# Minibinder mutations against a pentapeptide repeat protein

The target is a pentapeptide repeat-containing protein from Oscillatoriales.

Target sequence: MAGVAMKIYAIPTLSLLAPLTLVTSAWAQPSSADVEKLIQTKACQRCNLNGADLSGIDLRGVDLTYANLIGADFSRSNLSTANMRGADTTGANFQMADLSRANLSTTNLSTANLLGSNLIEANLDSADLSQANLYGADLRGANLTDADLDEVNLLGANLEGAIGLRR

Starting binder: MSERERMPRELFLKLMEIVSEAIDSGDEEEAIRRVREALEEAGIEMTEDDAKKMIERFKPHVRRERAQ

Backbone model:
């Protein structure tokens, strides 16, 4: 388990001195139990992982179907063969992540940072990639059928053998 | 043209040049240094391993350009 994130998101206790309750912070933060479940079991379907720091860790083959991953940090993580079908990864950071052969079908990747990521043979069927940054990404053999590519940045991406690409 | 569009294109051309020169010289260590510097100037955090991966991403573009 080398590379387990030491950056598990801490709930800020300093806000206890303000009239604001823990509730306003809780909906913008991951569930501690769900982060632990993901790391220990490699399965976290429909989990709340909002804003979780999951950078630089091994998540190969993980089941994150339908999980809430808005703003999560997966930079440099290994997600090869992960199942993320239907997950919401709006604004998530996948910079330099390995998503090879991942199932990203129907995943919301809008505004996600996929700079330099490995998406070789990933299934992006019907994914929302609007405004995503795929600069320098490797998309060889990826399935982009019906993907939303509005305002996507594909400069420097390797698209050899990719299916369904539209301008 | 927006700064977002102009900056990625300038960065793309710079990386093409660095990788092209690295192919000719064989000096991978220098290429890694130059790629890290270029991406960090663009606000992109970069490890040595990240830079190696970016170099590999750009080699096909360089090879394709030279084959023309």
């Amino acid at each position: 388990m080398a590379g387990v994130a030491m950056k598990i998101y801490a709930i800020p206790t300093l806000s206890l001195l303000a009239p604001l309750t823990l509730v306003t912070s809780a909906w913008a933060q991951p569930s501690s139990a769900d982060v632990e479940k993901l790391i220990q079991t490699k399965a976290c379907q429909r989990c709340n992982l909002n804003g979780a720091d999951l950078s630089g860790i091994d998540l190969r083959g993980v089941d994150l179907t339908y999980a809430n991953l808005i703003g999560a940090d997966f930079s440099r993580s290994n997600l090869s063969t992960a199942n993320m079908r239907g997950a919401d990864t709006t604004g998530a950071n996948f910079q330099m992540a390995d998503l090879s052969r991942a199932n990203l079908s129907t995943t919301n990747l809008s505004t996600a940072n996929l700079l330099g990521s490995n998406l070789i043979e990933a299934n992006l069927d019907s994914a929302d990639l609007s405004q995503a940054n795929l600069y320098g990404a490797d998309l060889r053999g990826a399935n982009l059928t019906d993907a939303d590519l509005d305002e996507v940045n594909l400069l420097g991406a390797n698209l050899e053998g990719a299916i369904g690409l539209r301008r | 043209m927006s700064e977002r569009e102009r900056m990625p294109r300038e960065l793309f051309l710079k990386l093409m040049e660095i990788v092209s020169e690295a192919i000719d010289s064989g000096d991978e260590e220098e290429a890694i240094r130059r790629v890290r510097e270029a991406l960090e100037e663009a606000g992109i955090e970069m490890t040595e391993d990240d830079a190696k991966k970016m170099i590999e991403r750009f080699k096909p573009h360089v090879r394709r350009e030279r084959a023309q």

All structures and binding effects described here are computed predictions, not measurements.

## Around the target's Met96 and Tyr135

The first mutant of the binder has isoleucine in place of both Arg4 and Lys53, and asparagine in place of Phe58. Its predicted binding is weaker, so the starting design remains the current lead. In that design, Phe58 rests against the target's Tyr135, Lys53 lies on its Met96, and Arg4 only grazes its Glu151. The mutant cannot be placed reliably on the target. Trading an aromatic ring for a small amide may cost useful packing, though the three mutations cannot be separated.

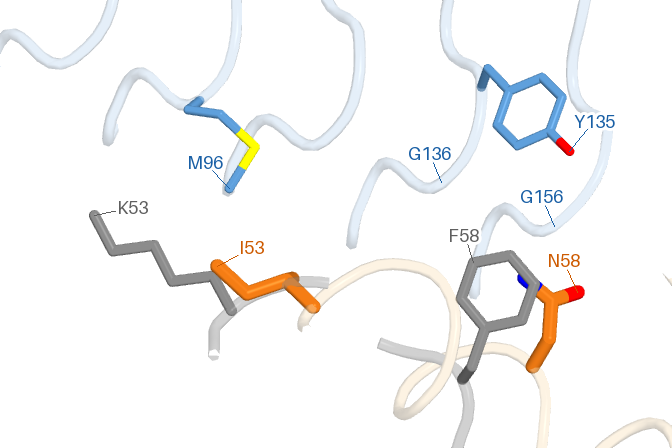
Asparagine in place of Phe58 and isoleucine in place of Lys53, with old side chains gray, new ones orange, and target residues, including Met96 and Tyr135, blue. Throughout, dashed lines are the polar contacts of just the one model drawn; some don't hold up in repeat predictions, and the text doesn't count them.

Next come glutamate in place of Arg4, tyrosine in place of Pro8 and asparagine in place of His61. Predicted affinity rises sharply, and this mutant becomes the current lead. Tyr8 gives up proline's backbone hydrogen bond to the target's Tyr135, but still lies against that ring and adds a hydrogen bond to the target's Asn133. Asn61 keeps histidine's bond to the backbone of target Gly156, without the packing. Glu4 makes no lasting contact, and the binder's Met54 comes off Tyr135. Tyr8, offering both a ring and a hydroxyl, is the likeliest contributor, although it is not tested alone.

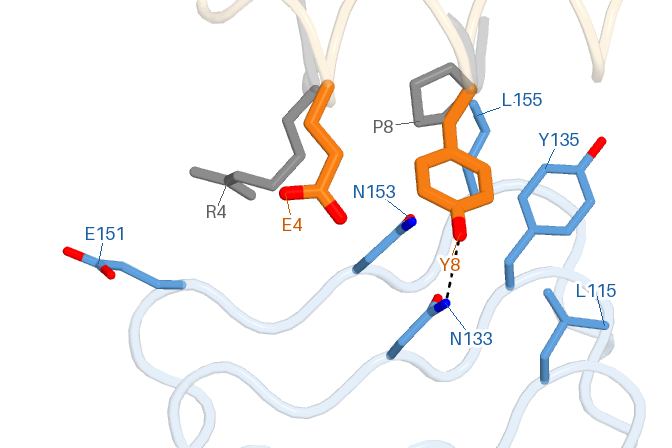
Tyrosine in place of Pro8 and glutamate in place of Arg4, with the target's Asn133, Tyr135 and Glu151.

With tyrosine in place of both Arg9 and Phe12, and valine in place of Ile32, predicted binding is essentially unchanged, and the current lead stays. Tyr12 retains the backbone hydrogen bond to the target's Tyr135 and the contact with its Gly156, but loses its Leu155. Position 9 skims that leucine either way, and position 32 has no steady partner on the target. The binder's Arg57 gains hydrogen bonds to the target backbone at Ser117 and Gly136, so extra bonds need not bring a net gain.

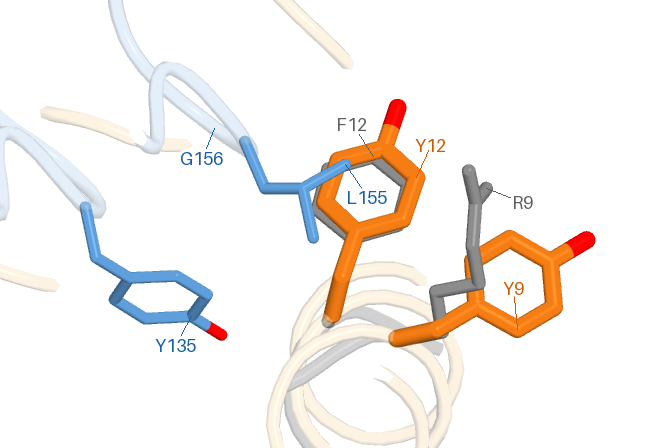
Tyrosine in place of Phe12 and Arg9, with the target's Tyr135, Leu155 and Gly156.

Putting glutamine in place of Tyr8, phenylalanine in place of Leu11 and methionine in place of Ile44 is predicted to diminish binding greatly. In the current lead, Tyr8 and Leu11 both press on the target's Tyr135, while Ile44 covers its Leu115. No dependable complex emerges for the mutant. Removing one ring and adding another nearby plausibly spoils the fit around that target tyrosine.

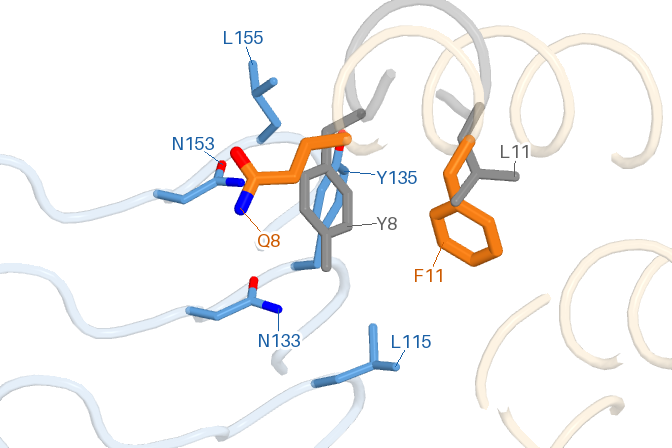
Glutamine in place of Tyr8 and phenylalanine in place of Leu11, with the target's Leu115, Asn133 and Tyr135.

A mutant with tyrosine in place of Phe12, tryptophan in place of Thr47 and leucine in place of Asp50 is expected to be a much weaker binder. Its position on the target is uncertain. In the current lead, Asp50 touches the target's Met96 and forms a salt bridge with its Arg76, which Thr47 only brushes. Since Tyr12 is tolerated in an earlier mutant, suspicion falls on the lost negative charge or the bulky tryptophan in the loop.

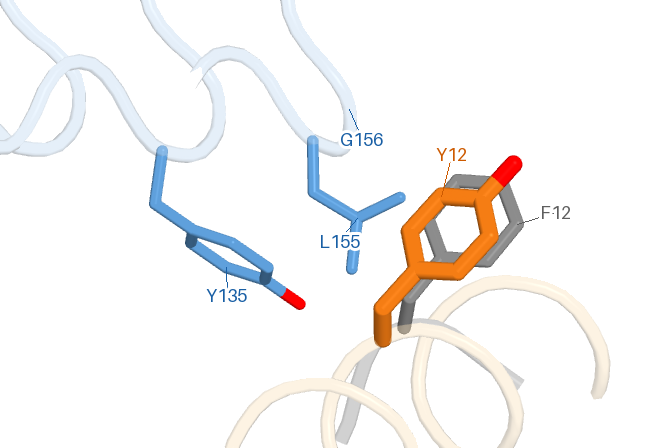
Tyrosine in place of Phe12, overlaid on the current lead's pose, with the target's Tyr135, Leu155 and Gly156.

## The binder's loop and neighboring helices

The next mutant carries glutamine in place of Glu45, asparagine in place of Lys53 and glycine in place of Met54. Predicted affinity falls steeply, and no convincing arrangement is found. Glu45 bonds to the target's Gln95 through the backbone, which glutamine could in principle also do. The other mutations look more costly: asparagine lacks the long chain that Lys53 lays on the target's Met96, and glycine may loosen the third helix, even though Met54 hardly reaches the target.

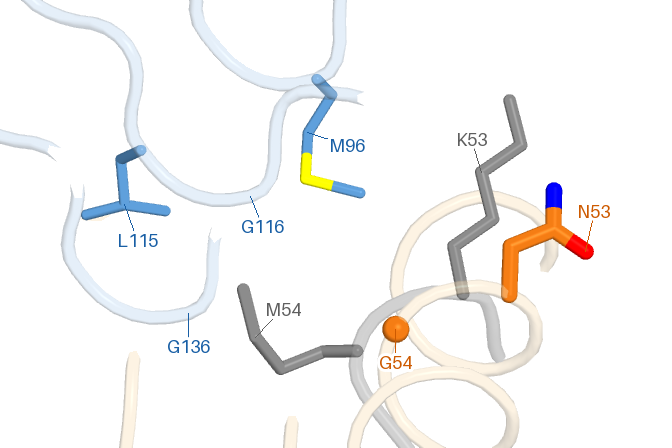
Glycine in place of Met54 and asparagine in place of Lys53, overlaid on the current lead's pose, with the target's Met96 and Leu115.

Glutamine in place of Ile44, proline in place of Glu45 and tryptophan in place of Arg57 give a mutant that is far inferior by the score. In the current lead, Arg57 hydrogen-bonds to the target backbone at Gly116 and lies against its Asp138, a setting that suits a flexible, positive side chain. The mutant has no trustworthy binding mode. Tryptophan may fit poorly there, glutamine is a polar partner for the target's Leu115, and proline could distort the loop.

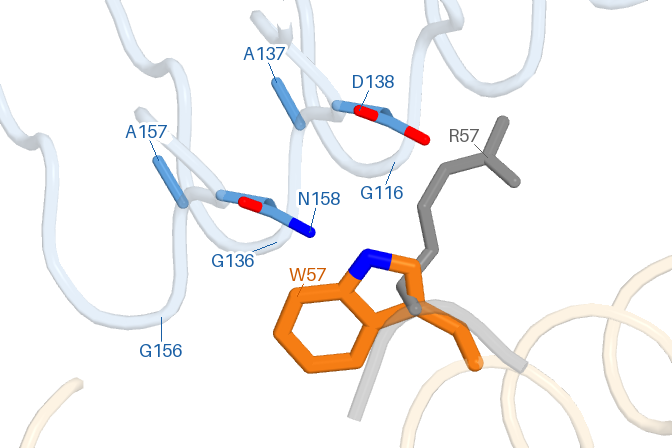
Tryptophan in place of Arg57, with the target's Gly116, Gly136 and Asp138.

With leucine in place of Ile44, lysine in place of Arg57 and threonine in place of Asn61, predicted binding is weaker. Leu44 still covers the target's Leu115. Lys57, however, touches the target's Gly116 without bonding to it and leaves its Asp138, while Thr61 loses the bond to its Gly156. The missing hydrogen bonds are a reasonable explanation, since an exposed backbone needs partners with suitable reach and geometry.

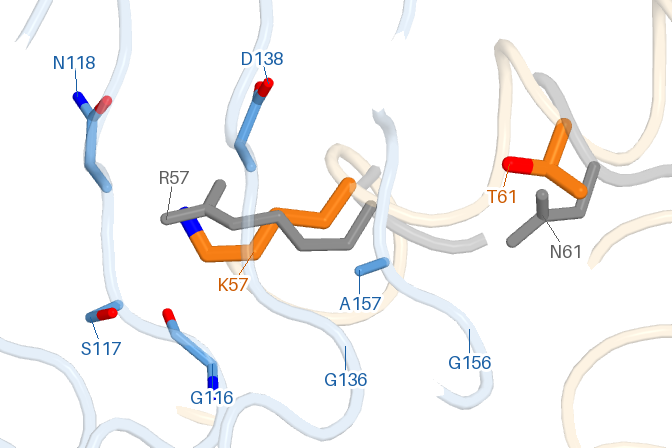
Lysine in place of Arg57 and threonine in place of Asn61, with the target's Gly116, Asp138 and Gly156.

Another mutant combines lysine in place of Tyr8, glutamate in place of Asp50 and glycine in place of Met54. It is expected to be a far weaker binder, and its contacts cannot be assigned with confidence. Lysine offers no flat ring to the target's Tyr135, and glycine again risks destabilizing the helix. Glutamate preserves the charge facing the target's Arg76, though with a longer reach.

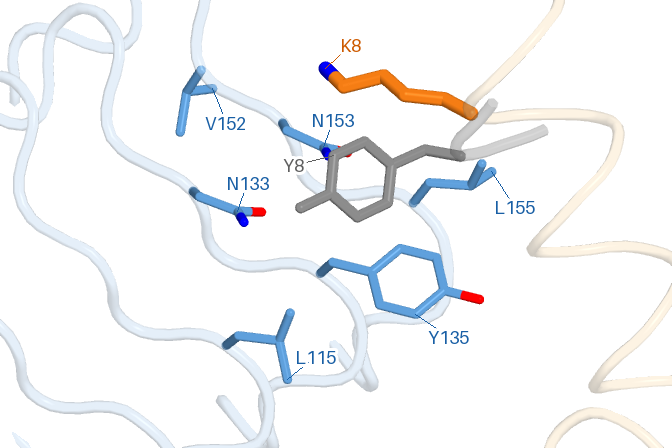
Lysine in place of Tyr8, overlaid on the current lead's pose, with the target's Asn133 and Tyr135.

## The target's Leu115, Tyr135 and Leu155

Introducing tyrosine in place of Leu11, leucine in place of Phe12 and lysine in place of Glu45 is predicted to diminish binding severely. In the current lead, Leu11 meets the target's Tyr135, and Phe12 spreads across its Leu155 and Gly156. Enlarging one side chain while shrinking its neighbor may disrupt this fit. With no reliable model of the complex, the charge reversal in the loop also remains a suspect.

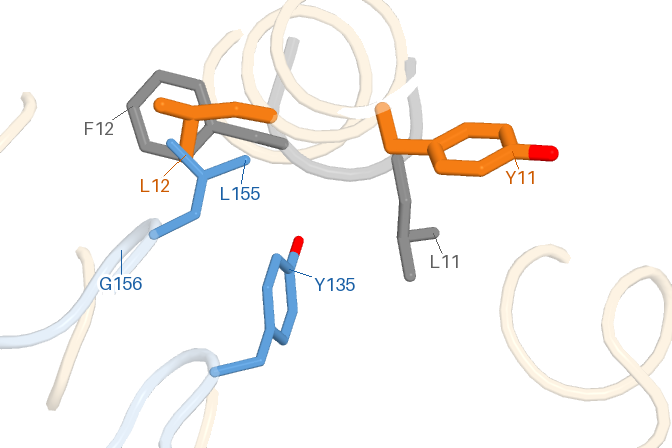
Leucine in place of Phe12 and tyrosine in place of Leu11, overlaid on the current lead's pose, with the target's Tyr135, Leu155 and Gly156.

Introducing tyrosine in place of Arg9, glutamate in place of Leu13 and phenylalanine in place of Leu39 is predicted to boost binding, and all three mutations join the current lead. Leu39 has no steady contact with the target, whereas Phe39 reaches from the second helix to the target's Leu115 and Tyr135. Tyr9, like the arginine, only grazes the target's Leu155, and position 13 stays out of the interface. The contacts therefore point to Phe39, whose larger ring probably extends the hydrophobic patch, although no mutant isolates it.

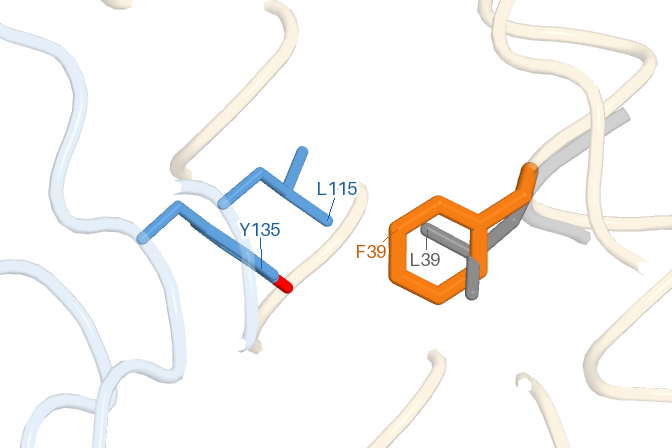
Phenylalanine in place of Leu39, with the target's Leu115 and Tyr135.

On this background come tyrosine in place of Leu15 and glutamate in place of both Met54 and Asn61. Predicted affinity falls a long way, leaving no well-defined complex. In the current lead, Leu15 lightly touches the target's Tyr135, and Met54 sits close to its Met96 and Leu115, where a charge could be costly to bury. Glutamate also lacks the amide with which Asn61 can donate a hydrogen bond to the backbone of target Gly156.

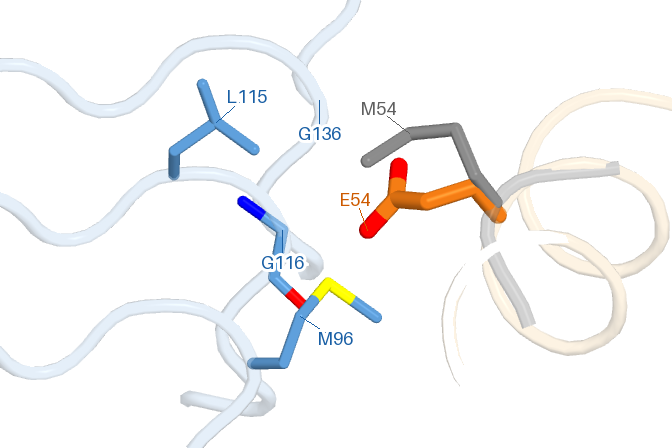
Glutamate in place of Met54, overlaid on the current lead's pose, with the target's Met96, Leu115, Gly116 and Gly136.

With asparagine in place of Ile44, threonine in place of Met46 and tyrosine in place of Phe58, predicted binding is much weaker. The original side chains make nonpolar contacts with the target's Leu115, Met96 and Tyr135, respectively. Each mutation adds polarity, so a less hydrophobic face is a plausible cause, but the mutant's placement is too uncertain to show which contact suffers.

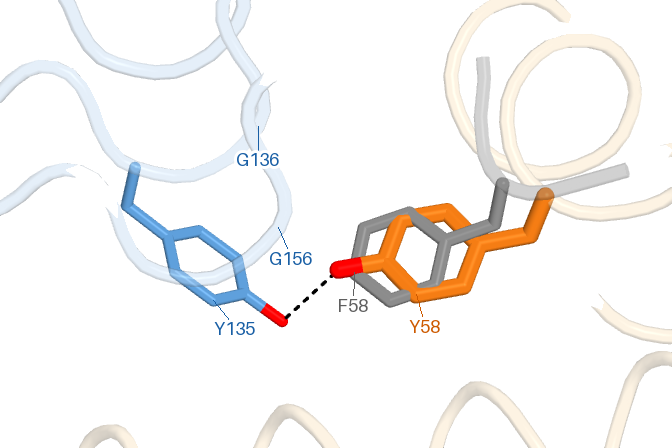
Tyrosine in place of Phe58, with the target's Tyr135, Gly136 and Gly156.

## Across the target face from Gln95 to Asn153

A mutant with serine in place of Glu45, isoleucine in place of Met46 and methionine in place of Phe58 is far inferior by the score. Ser45 preserves the backbone hydrogen bond to the target's Gln95. But Ile46 scarcely reaches the target's Met96, the binder's Lys53 also slips off it, and Met58 fails to hold the target's Tyr135. Hydrophobic character alone seems insufficient here, with length and shape probably mattering too.

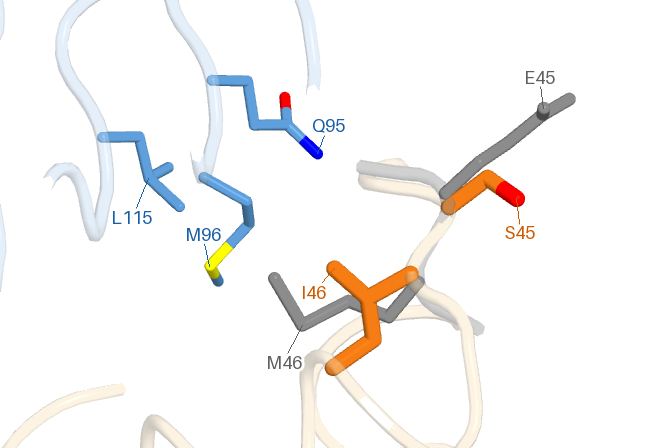
Isoleucine in place of Met46 and serine in place of Glu45, with the target's Gln95, Met96 and Leu115.

Next are arginine in place of Tyr8, tyrosine in place of Phe39 and threonine in place of Ile44. This mutant is expected to be a much weaker binder. In the current lead, all three positions converge on the target's Leu115, and Tyr8 and Phe39 also meet its Tyr135. No credible docking results, perhaps because a charge and two hydroxyls are hard to accommodate in that largely nonpolar cluster.

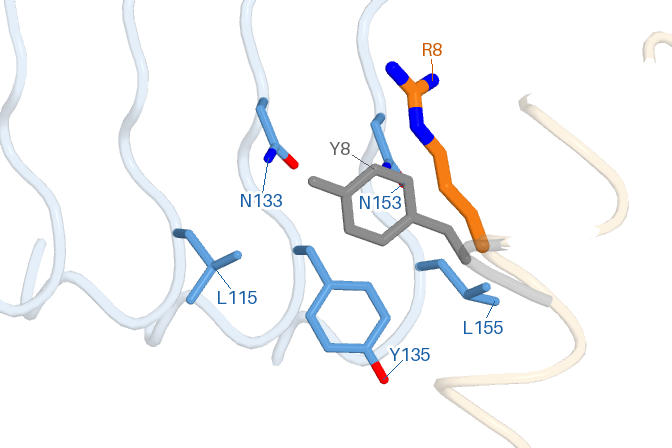
Arginine in place of Tyr8, overlaid on the current lead's pose, with the target's Leu115, Asn133 and Tyr135.

With glutamine in place of Tyr8, lysine in place of Tyr9 and isoleucine in place of Met54, predicted affinity falls sharply. Gln8 finds a hydrogen bond to the target's Asn153, but loses the one to its Asn133 along with the packing against its Leu115 and Tyr135. Position 9 still just skims the target's Leu155, and Ile54 gains firmer contact with its Met96. Those new contacts apparently cannot make up for the missing ring, consistent with every other replacement of Tyr8.

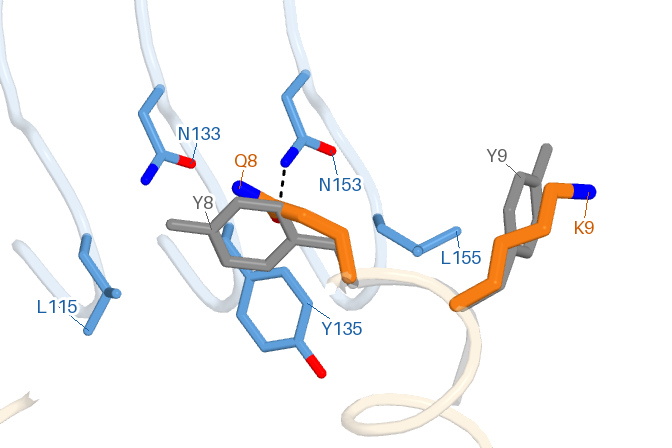
Glutamine in place of Tyr8 and lysine in place of Tyr9, with the target's Asn133, Tyr135, Asn153 and Leu155.

Together, alanine in place of Leu11, proline in place of Glu45 and arginine in place of Lys53 are predicted to diminish binding greatly. The modelled complex is unreliable, so the clues come from the current lead. Alanine would remove much of the surface that Leu11 presents to the target's Tyr135. Proline constrains the backbone and has no amide hydrogen, which could upset the loop's bond to the target's Gln95. Arginine keeps lysine's charge but may sit differently on the target's Met96.

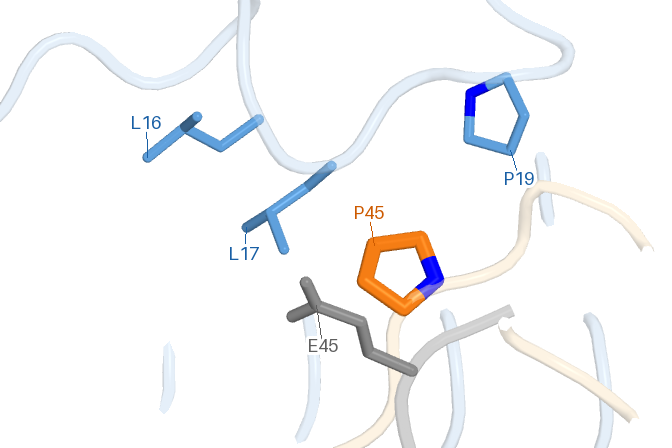
Proline in place of Glu45, with the target's Leu16, Leu17 and Pro19.

Valine in place of Phe12, alanine in place of Lys53 and leucine in place of Arg57 make predicted binding far weaker. Val12 keeps the contacts with the target's Tyr135 and Leu155 but no longer reaches its Gly156, and Ala53 only brushes its Met96. Leu57 lies against the target's Gly116 and Asp138, yet cannot form arginine's hydrogen bonds to the backbone of Gly116 and Ser117. Lost reach and lost polar contacts probably both contribute.

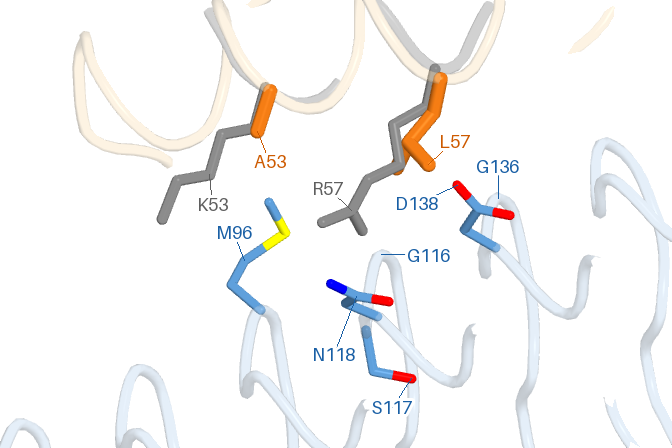
Leucine in place of Arg57 and alanine in place of Lys53, with the target's Met96, Gly116, Ser117 and Asp138.

## The whole interface

The best design overall carries Glu4, Tyr8 and Asn61 from the second mutant, plus Tyr9, Glu13 and Phe39 from the eleventh. It is expected to be a much stronger binder than the starting design, and its interface is modelled with confidence.

Final binder: MSEEERMYYELFEKLMEIVSEAIDSGDEEEAIRRVREAFEEAGIEMTEDDAKKMIERFKPNVRRERAQ

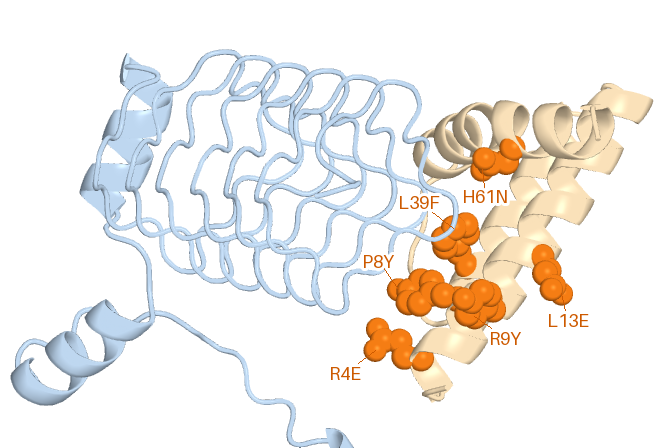
The final complex, with the target pale blue, the binder pale orange, and side chains that differ from the start as orange spheres.

The predictions favor a closely fitted aromatic and aliphatic cluster over the target's Leu115 and Tyr135. The binder supplies rings at positions 8, 12, 39 and 58, with leucine at 11 and a branched hydrophobic residue at 44. Tyrosine appears to suit position 8 because it both packs and bonds to the target's Asn133. Around the target's Met96, the favored arrangement has the long chains of binder Met46 and Lys53 beside Asp50, while the backbone at position 45 bonds to the target's Gln95.

The target's exposed backbone is best served by hydrogen-bond donors: Arg57 for its Gly116 and Ser117, and Asn61 for its Gly156. Because mutations come in groups, warnings about single positions are inferences. Still, the predictions argue against losing the ring at binder position 8, adding polarity at 39, 44 or 58, shortening 46, 53 or 57, putting proline at 45, or putting glycine or a negative charge at 54.